Interviewer: What chemical problem does this site on the YwpF-like protein from Bacillaceae pose?

Designer: Its strands mix oily side chains with acidic and basic ones, so a helical minibinder has to cover nonpolar surface while accommodating the charges beside it. All structures and binding effects discussed here are predicted by computation, not measured.

Interviewer: The target sequence is: MKTFRLKGLQLVFPGEESPEQQPVPFQDGLVINREEGDQMWLVDARLPEAGDDVQAMFDEMQETGERFVMDVTITDESNDPATMVGSVRETLPLSEGFSVLFDAYMALQQEEVFNYILESLVEDGYSGKELIEEFKNRKADQGAWSEQVAKTLYEEAAKEDASIPTQDEGK

The binder starts as: GITEKEYEELVEKFEKFKASGKYSDEEIDNAERLLYFLEIYVKAGEKFKSDEFVDEVVDYLKKELN

In silico complex, binder last:
């Protein structure tokens, strides 16, 4: 079991034309890699005294069990975010504010991400040196990355008239 | 779940673990972060609902700090 400081958290929801990012206004948090069996991670985000709307949103998400894309940055604010799929496990009211605990798994492994970039570039007609240069550029653009992964996952779920699958279902 | 008494016992074990000089700064920091996580759920008392995951952390720390 390994832990990391939470340094960034955004929820990424389906939008009309593109996914919509919603930052989570946490003051402190932890990311816990359980390291055993199911590849599930845990994200603890501790929010300040919040308006009733924010806590009610997470309470609703816990009740429905809906899954959503999460951008999670650990250790240092300047690190690249990890794109995860998560759901609300628990909300815990505190004396000031509340804690939200998420169950999460990695949306794609790093190798799958690189393969996706390369396939996209080949489809766009890149080859040779131009392919190599554009691959490097897209690897460096983490913001557009997360948006593109989220769009793919939500489009695939919509084709099945379903939510994003769980780790166990996605096999 | 975890009681306040069980939490205090883990803190005592952690202080011995840290003082032993046998472990890296990373191992010490990792255990300390898990204790910080547990502290809020201990203080929440009957509002506490995450028993399965909290039990997992408690069991891990009992094993790691022993």

What happens with the replacement E56T, in the binder's third helix?

Designer: It is predicted to be neutral. E56 forms a salt bridge with the target's R34, whereas threonine only grazes the target's M1. Binder F37 also gains contact with target L42. The bridge seems dispensable here, and the parent sequence stays.

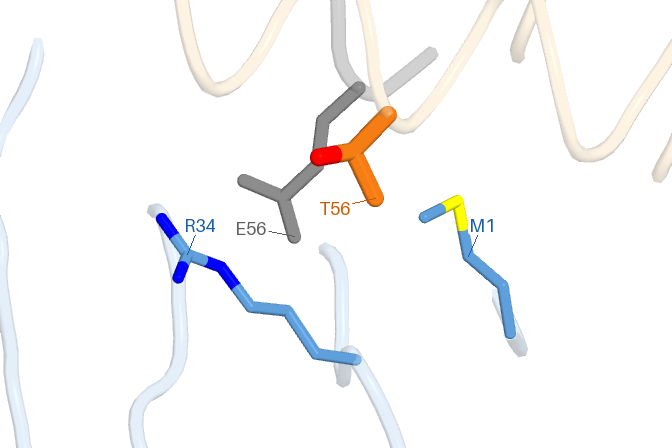
E56T near target M1 and R34, with the old side chain gray, the new one orange and target residues blue. Dashes in these pictures mark polar contacts in a single prediction; some don't hold up in repeat predictions, and the text doesn't count them.

Interviewer: And Y41N, in the second helix?

Designer: Predicted affinity decreases. The tyrosine rests against the target's L92, which the shorter, polar asparagine hardly reaches. Losing that cover is a likely cost, and tyrosine stays.

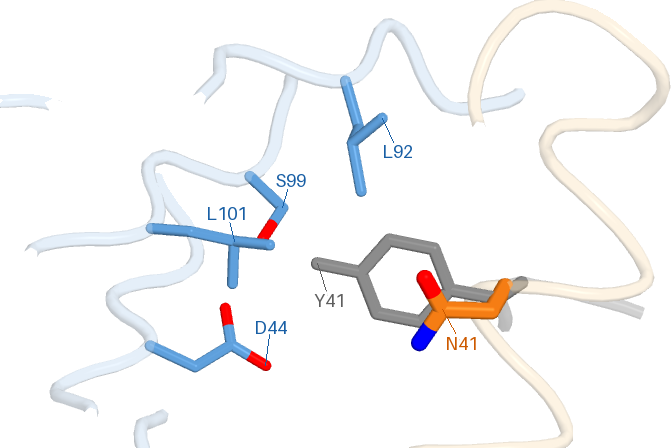
Y41N with target D44, L92, S99 and L101.

Interviewer: What about F37L, on the same helix?

Designer: It is predicted to impair binding. F37 lies against target I32 and D44, while leucine only brushes those and L30. Binder Y41 picks up target L101, but binder Y36 loses its hydrogen bond to target D28. The broad ring probably fills this space better, and it is kept.

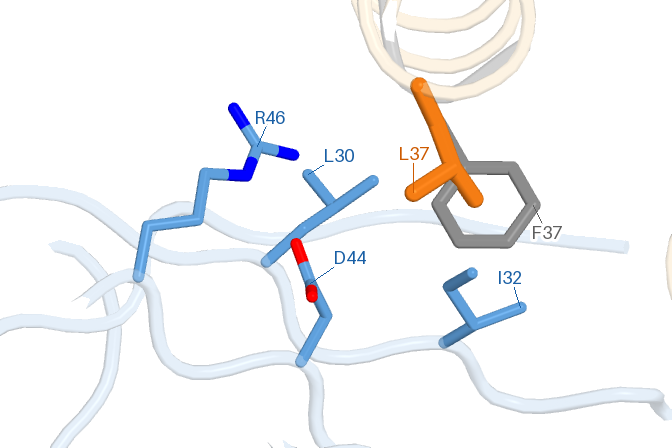
F37L with target L30, I32, D44 and R46.

Interviewer: How does Y41R fare?

Designer: This replacement is predicted to improve binding. In place of tyrosine's contact with target L92, arginine makes salt bridges to target D44 and E90. Its long, positively charged side chain plausibly suits these acids. Binder K47 also meets target P93, while binder I40 leaves target R46. The candidate becomes the parent sequence.

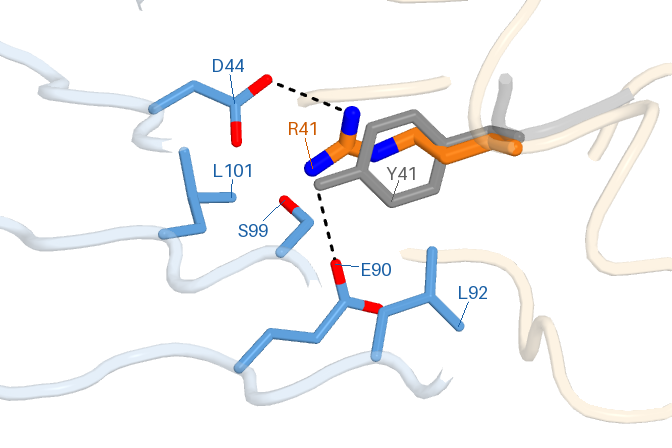
Y41R with target D44, E90, L92, S99 and L101.

Interviewer: What does F48Y do, in the loop after that helix?

Designer: Predicted affinity is essentially unchanged. Phenylalanine touches the target's L92, and tyrosine keeps that contact while adding E90. The hydroxyl seems tolerated without offering an advantage, so F48 remains.

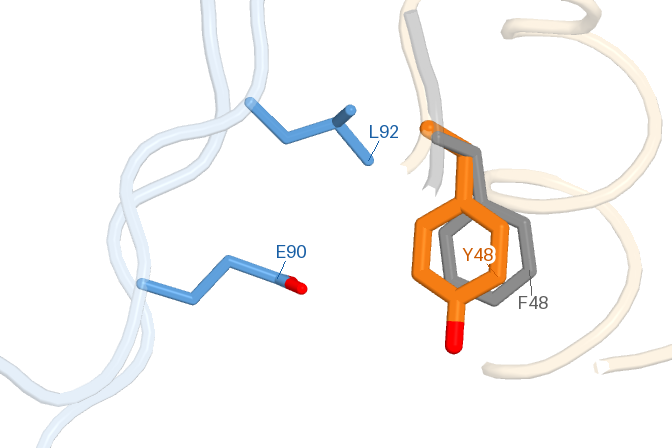
F48Y with target E90 and L92.

Interviewer: And K47N, next door?

Designer: That is predicted to be neutral. Both side chains sit against target P93, and asparagine adds a hydrogen bond to its backbone, while binder F37 loses target L30. A new hydrogen bond need not pay, since its partners give up bonds to water. Lysine stays.

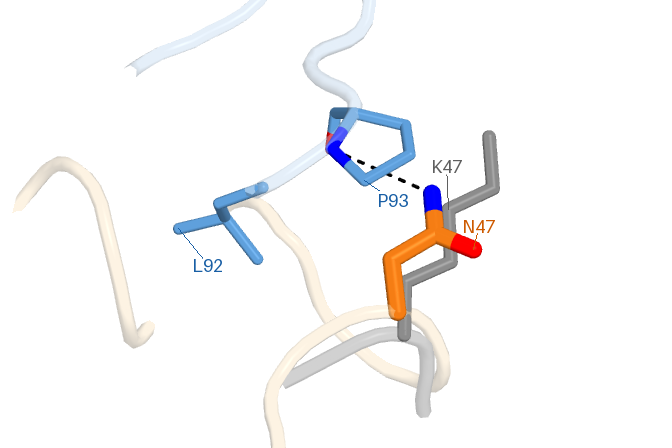
K47N with target L92 and P93.

Interviewer: What comes of Y36R, in the second helix?

Designer: It makes no appreciable difference to predicted binding. Y36 lies against target D28 and hydrogen bonds to both it and target R46. Arginine forms a salt bridge with D28 but brings positive charge close to R46, so attraction and repulsion may cancel. Binder N30 gains packing with target T3, but the parent sequence stands.

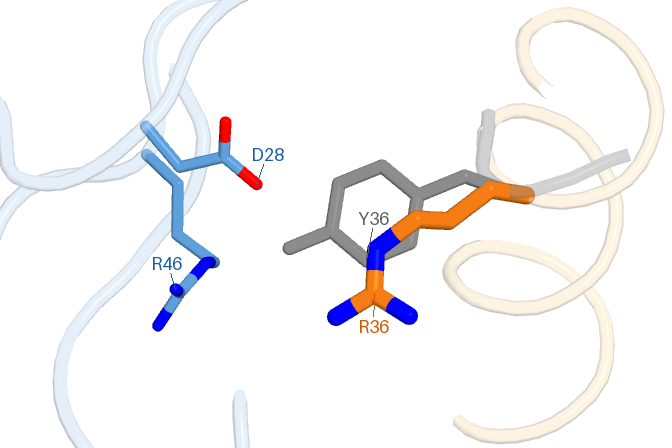
Y36R with target D28 and R46.

Interviewer: How about R41D?

Designer: It is predicted to be strongly deleterious. The salt bridges to target D44 and E90 vanish, and aspartate holds no steady contact. Binder I40 regains target R46, but binder Y36, F37 and A44 lose packing with target D28, I32 and L92, respectively. A short acid probably both fails to cover the surface and repels the nearby acids. Arginine is retained.

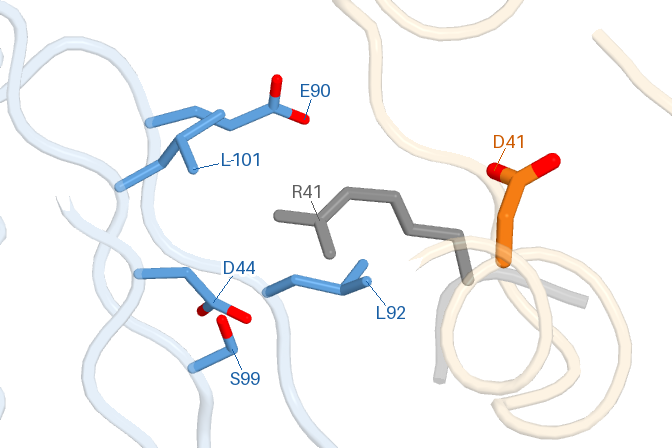
R41D with target D44, E90, L92, S99 and L101.

Interviewer: What follows from F53V, in the third helix?

Designer: Predicted affinity increases. F53 touches target M1, I32, R34 and L42, whereas valine keeps L42 and meets R89. Binder Y36 and K47 also lose packing with target D28 and P93. These contacts do not explain the gain, though a smaller side chain might let the helix settle more comfortably. This candidate, carrying R41 and V53, is now the parent sequence.

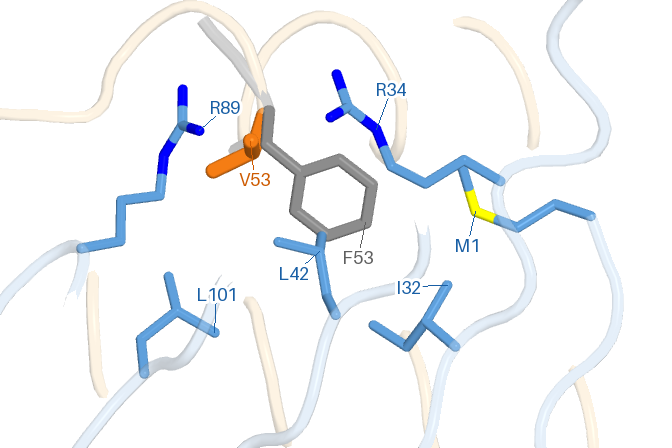
F53V with target M1, I32, R34, L42, R89 and L101.

Interviewer: And A31V, in the second helix?

Designer: The prediction is neutral. Neither alanine nor valine makes lasting contact with the target, so the added bulk appears to have nothing to act on. Alanine stays.

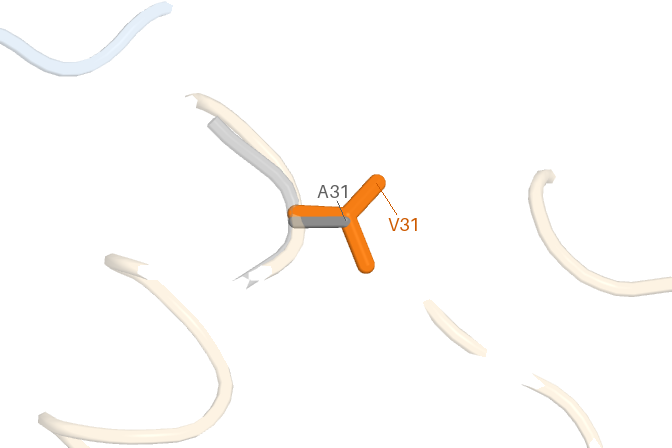
A31V, with no target residue close enough to be drawn.

Interviewer: What does F48Y do with V53 in place?

Designer: It leaves predicted affinity about level. F48 now lies against target E90, L92 and L101, while tyrosine keeps only L92. The contacts shift differently this time, again to little effect, and phenylalanine remains.

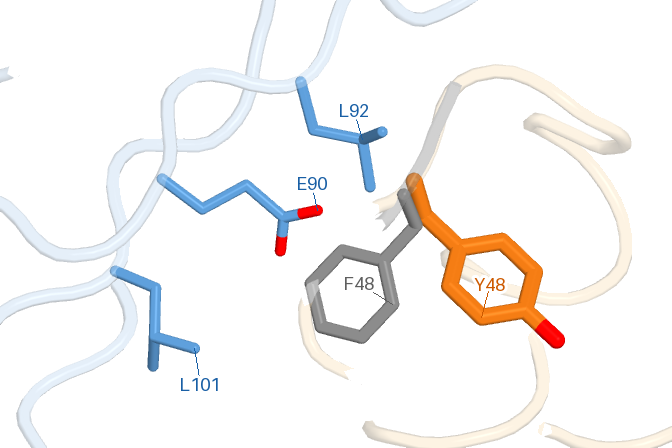
F48Y with target E90, L92 and L101.

Interviewer: What about R41F?

Designer: This is predicted to be neutral. In the current parent sequence, R41 forms a salt bridge with target D44, hydrogen bonds to S99 and leans on L92. Phenylalanine instead covers target L92 and L101. Around it, binder Y36 gains packing and a backbone hydrogen bond with target R46, and binder F37 trades target D44 for L42. Binder A44 and V53 lose target L92 and L42, respectively. Nonpolar coverage may make up for the lost polar bonds, but R41 stays.

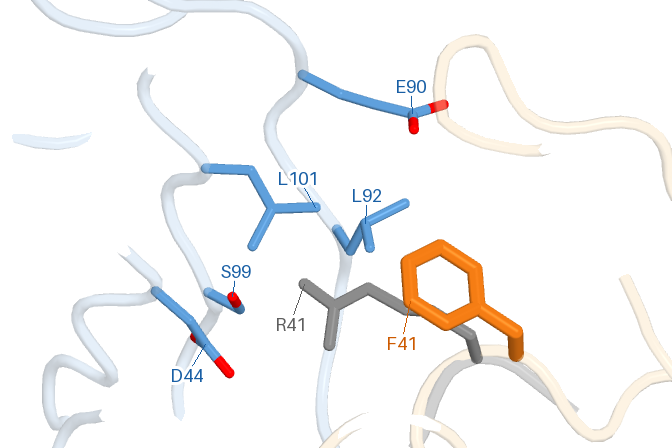
R41F with target D44, E90, L92, S99 and L101.

Interviewer: How does L34M, in the second helix, turn out?

Designer: The replacement is predicted to be deleterious. Leucine and methionine both nestle against target M1, T3 and I32, so the contacts give no explanation. Perhaps branched leucine fits more snugly, or flexible methionine pays more to be held still. Leucine is kept.

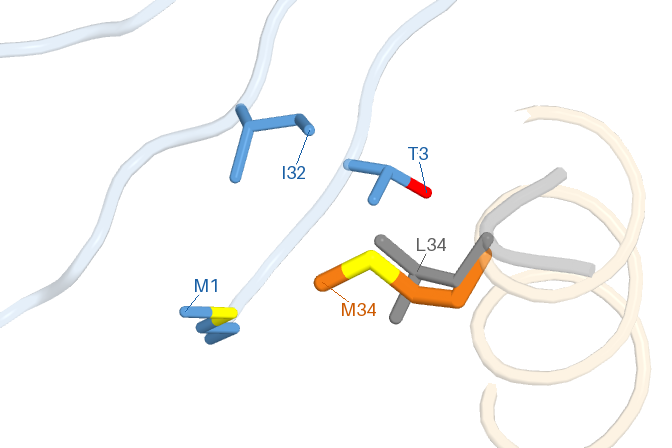
L34M with target M1, T3 and I32.

Interviewer: And E52Q, in the third helix?

Designer: Predicted binding holds roughly steady. E52 lies against target R89 and forms a salt bridge with it, while uncharged glutamine just skims target R34 and R89. Binder F48 also loses target E90 and L92. As with E56, this charge pair seems to add little, possibly because water competes for it. The parent sequence is unchanged.

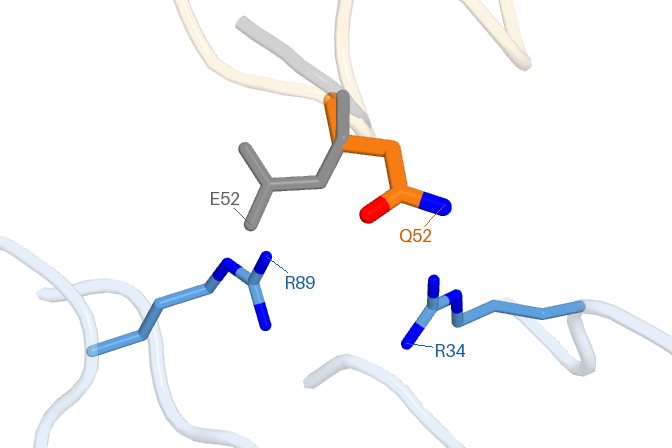
E52Q with target R34 and R89.

Interviewer: What is the effect of F48Q?

Designer: It is predicted to be neutral. The ring's contacts with target E90, L92 and L101 dwindle to a faint touch on L92. Meanwhile, binder Y36 regains target D28, and binder E52 forms a salt bridge with target R34. Either these compensate or the ring contributes little. F48 is retained.

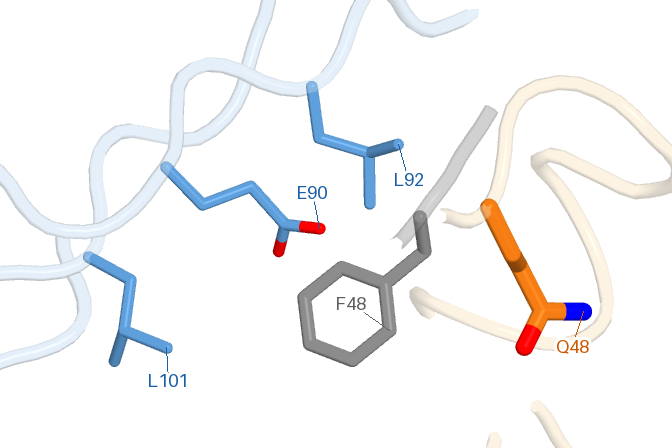
F48Q with target E90, L92 and L101.

Interviewer: What about I40V, in the second helix?

Designer: Predicted affinity scarcely moves. Isoleucine has only glancing contact with target D44, L92 and L94, while the smaller valine settles against L94. Either branched side chain seems adequate, and isoleucine stays.

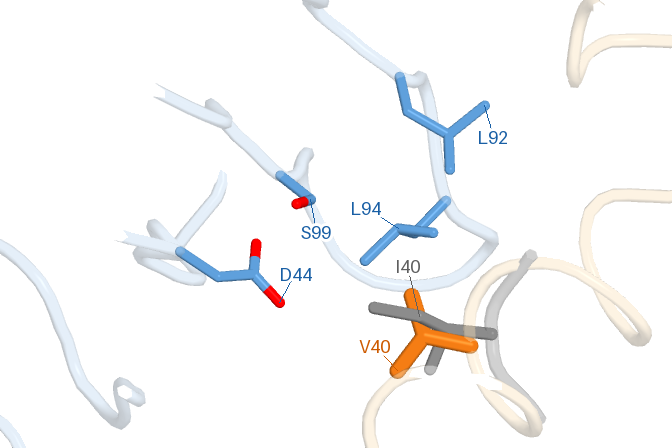
I40V with target D44, L92, L94 and S99.

Interviewer: And R41Y, which restores the starting residue?

Designer: The reversal is predicted to be neutral. Tyrosine keeps contact with target L92 but gives up the bonds to D44 and S99. Binder Y36 and I40 gain contact with target R46, including a backbone hydrogen bond from Y36, while binder F37 and A44 lose target L30 and L92. Arginine's earlier edge over tyrosine is not seen with V53 present, so its value appears to depend on the surroundings. R41 stays.

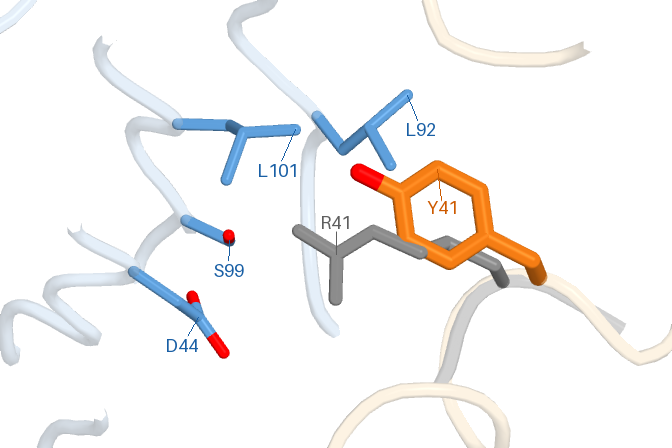
R41Y with target D44, L92, S99 and L101.

Interviewer: Which design comes out best overall?

Designer: The one carrying Y41R and F53V, which has a confidently modelled interface and is predicted to bind far better than the starting design.

Its sequence is: GITEKEYEELVEKFEKFKASGKYSDEEIDNAERLLYFLEIRVKAGEKFKSDEVVDEVVDYLKKELN

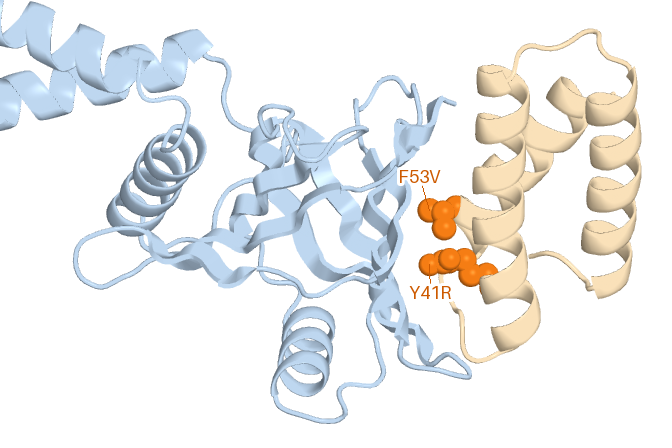
The final complex, with the target pale blue, the binder pale orange and the side chains that differ from the start as orange spheres.

Interviewer: So what does this target want from a binder?

Designer: The predictions favor a well-fitted nonpolar center on the binder's second helix: leucine at 34 against target M1, T3 and I32, and phenylalanine at 37 over target L30, I32, D44 and L101. At binder position 41 they favor a large side chain that reaches target L92, either arginine, which also pairs with target D44, or an aromatic ring, which does about as well alongside V53. At binder position 53, near target L42, compact valine is preferred to phenylalanine.

Binder N30, R33 and Y60 hydrogen bond to the target's backbone at M1 and T3, though no candidate tests their importance. Binder positions 31, 36, 40, 47, 48, 52 and 56 tolerate the replacements tried, so an extra hydrogen bond or salt bridge there is no assurance of a predicted gain. The predictions argue against methionine at binder position 34, leucine at 37 and a short polar side chain at 41, above all an acidic one beside the target's D44 and E90.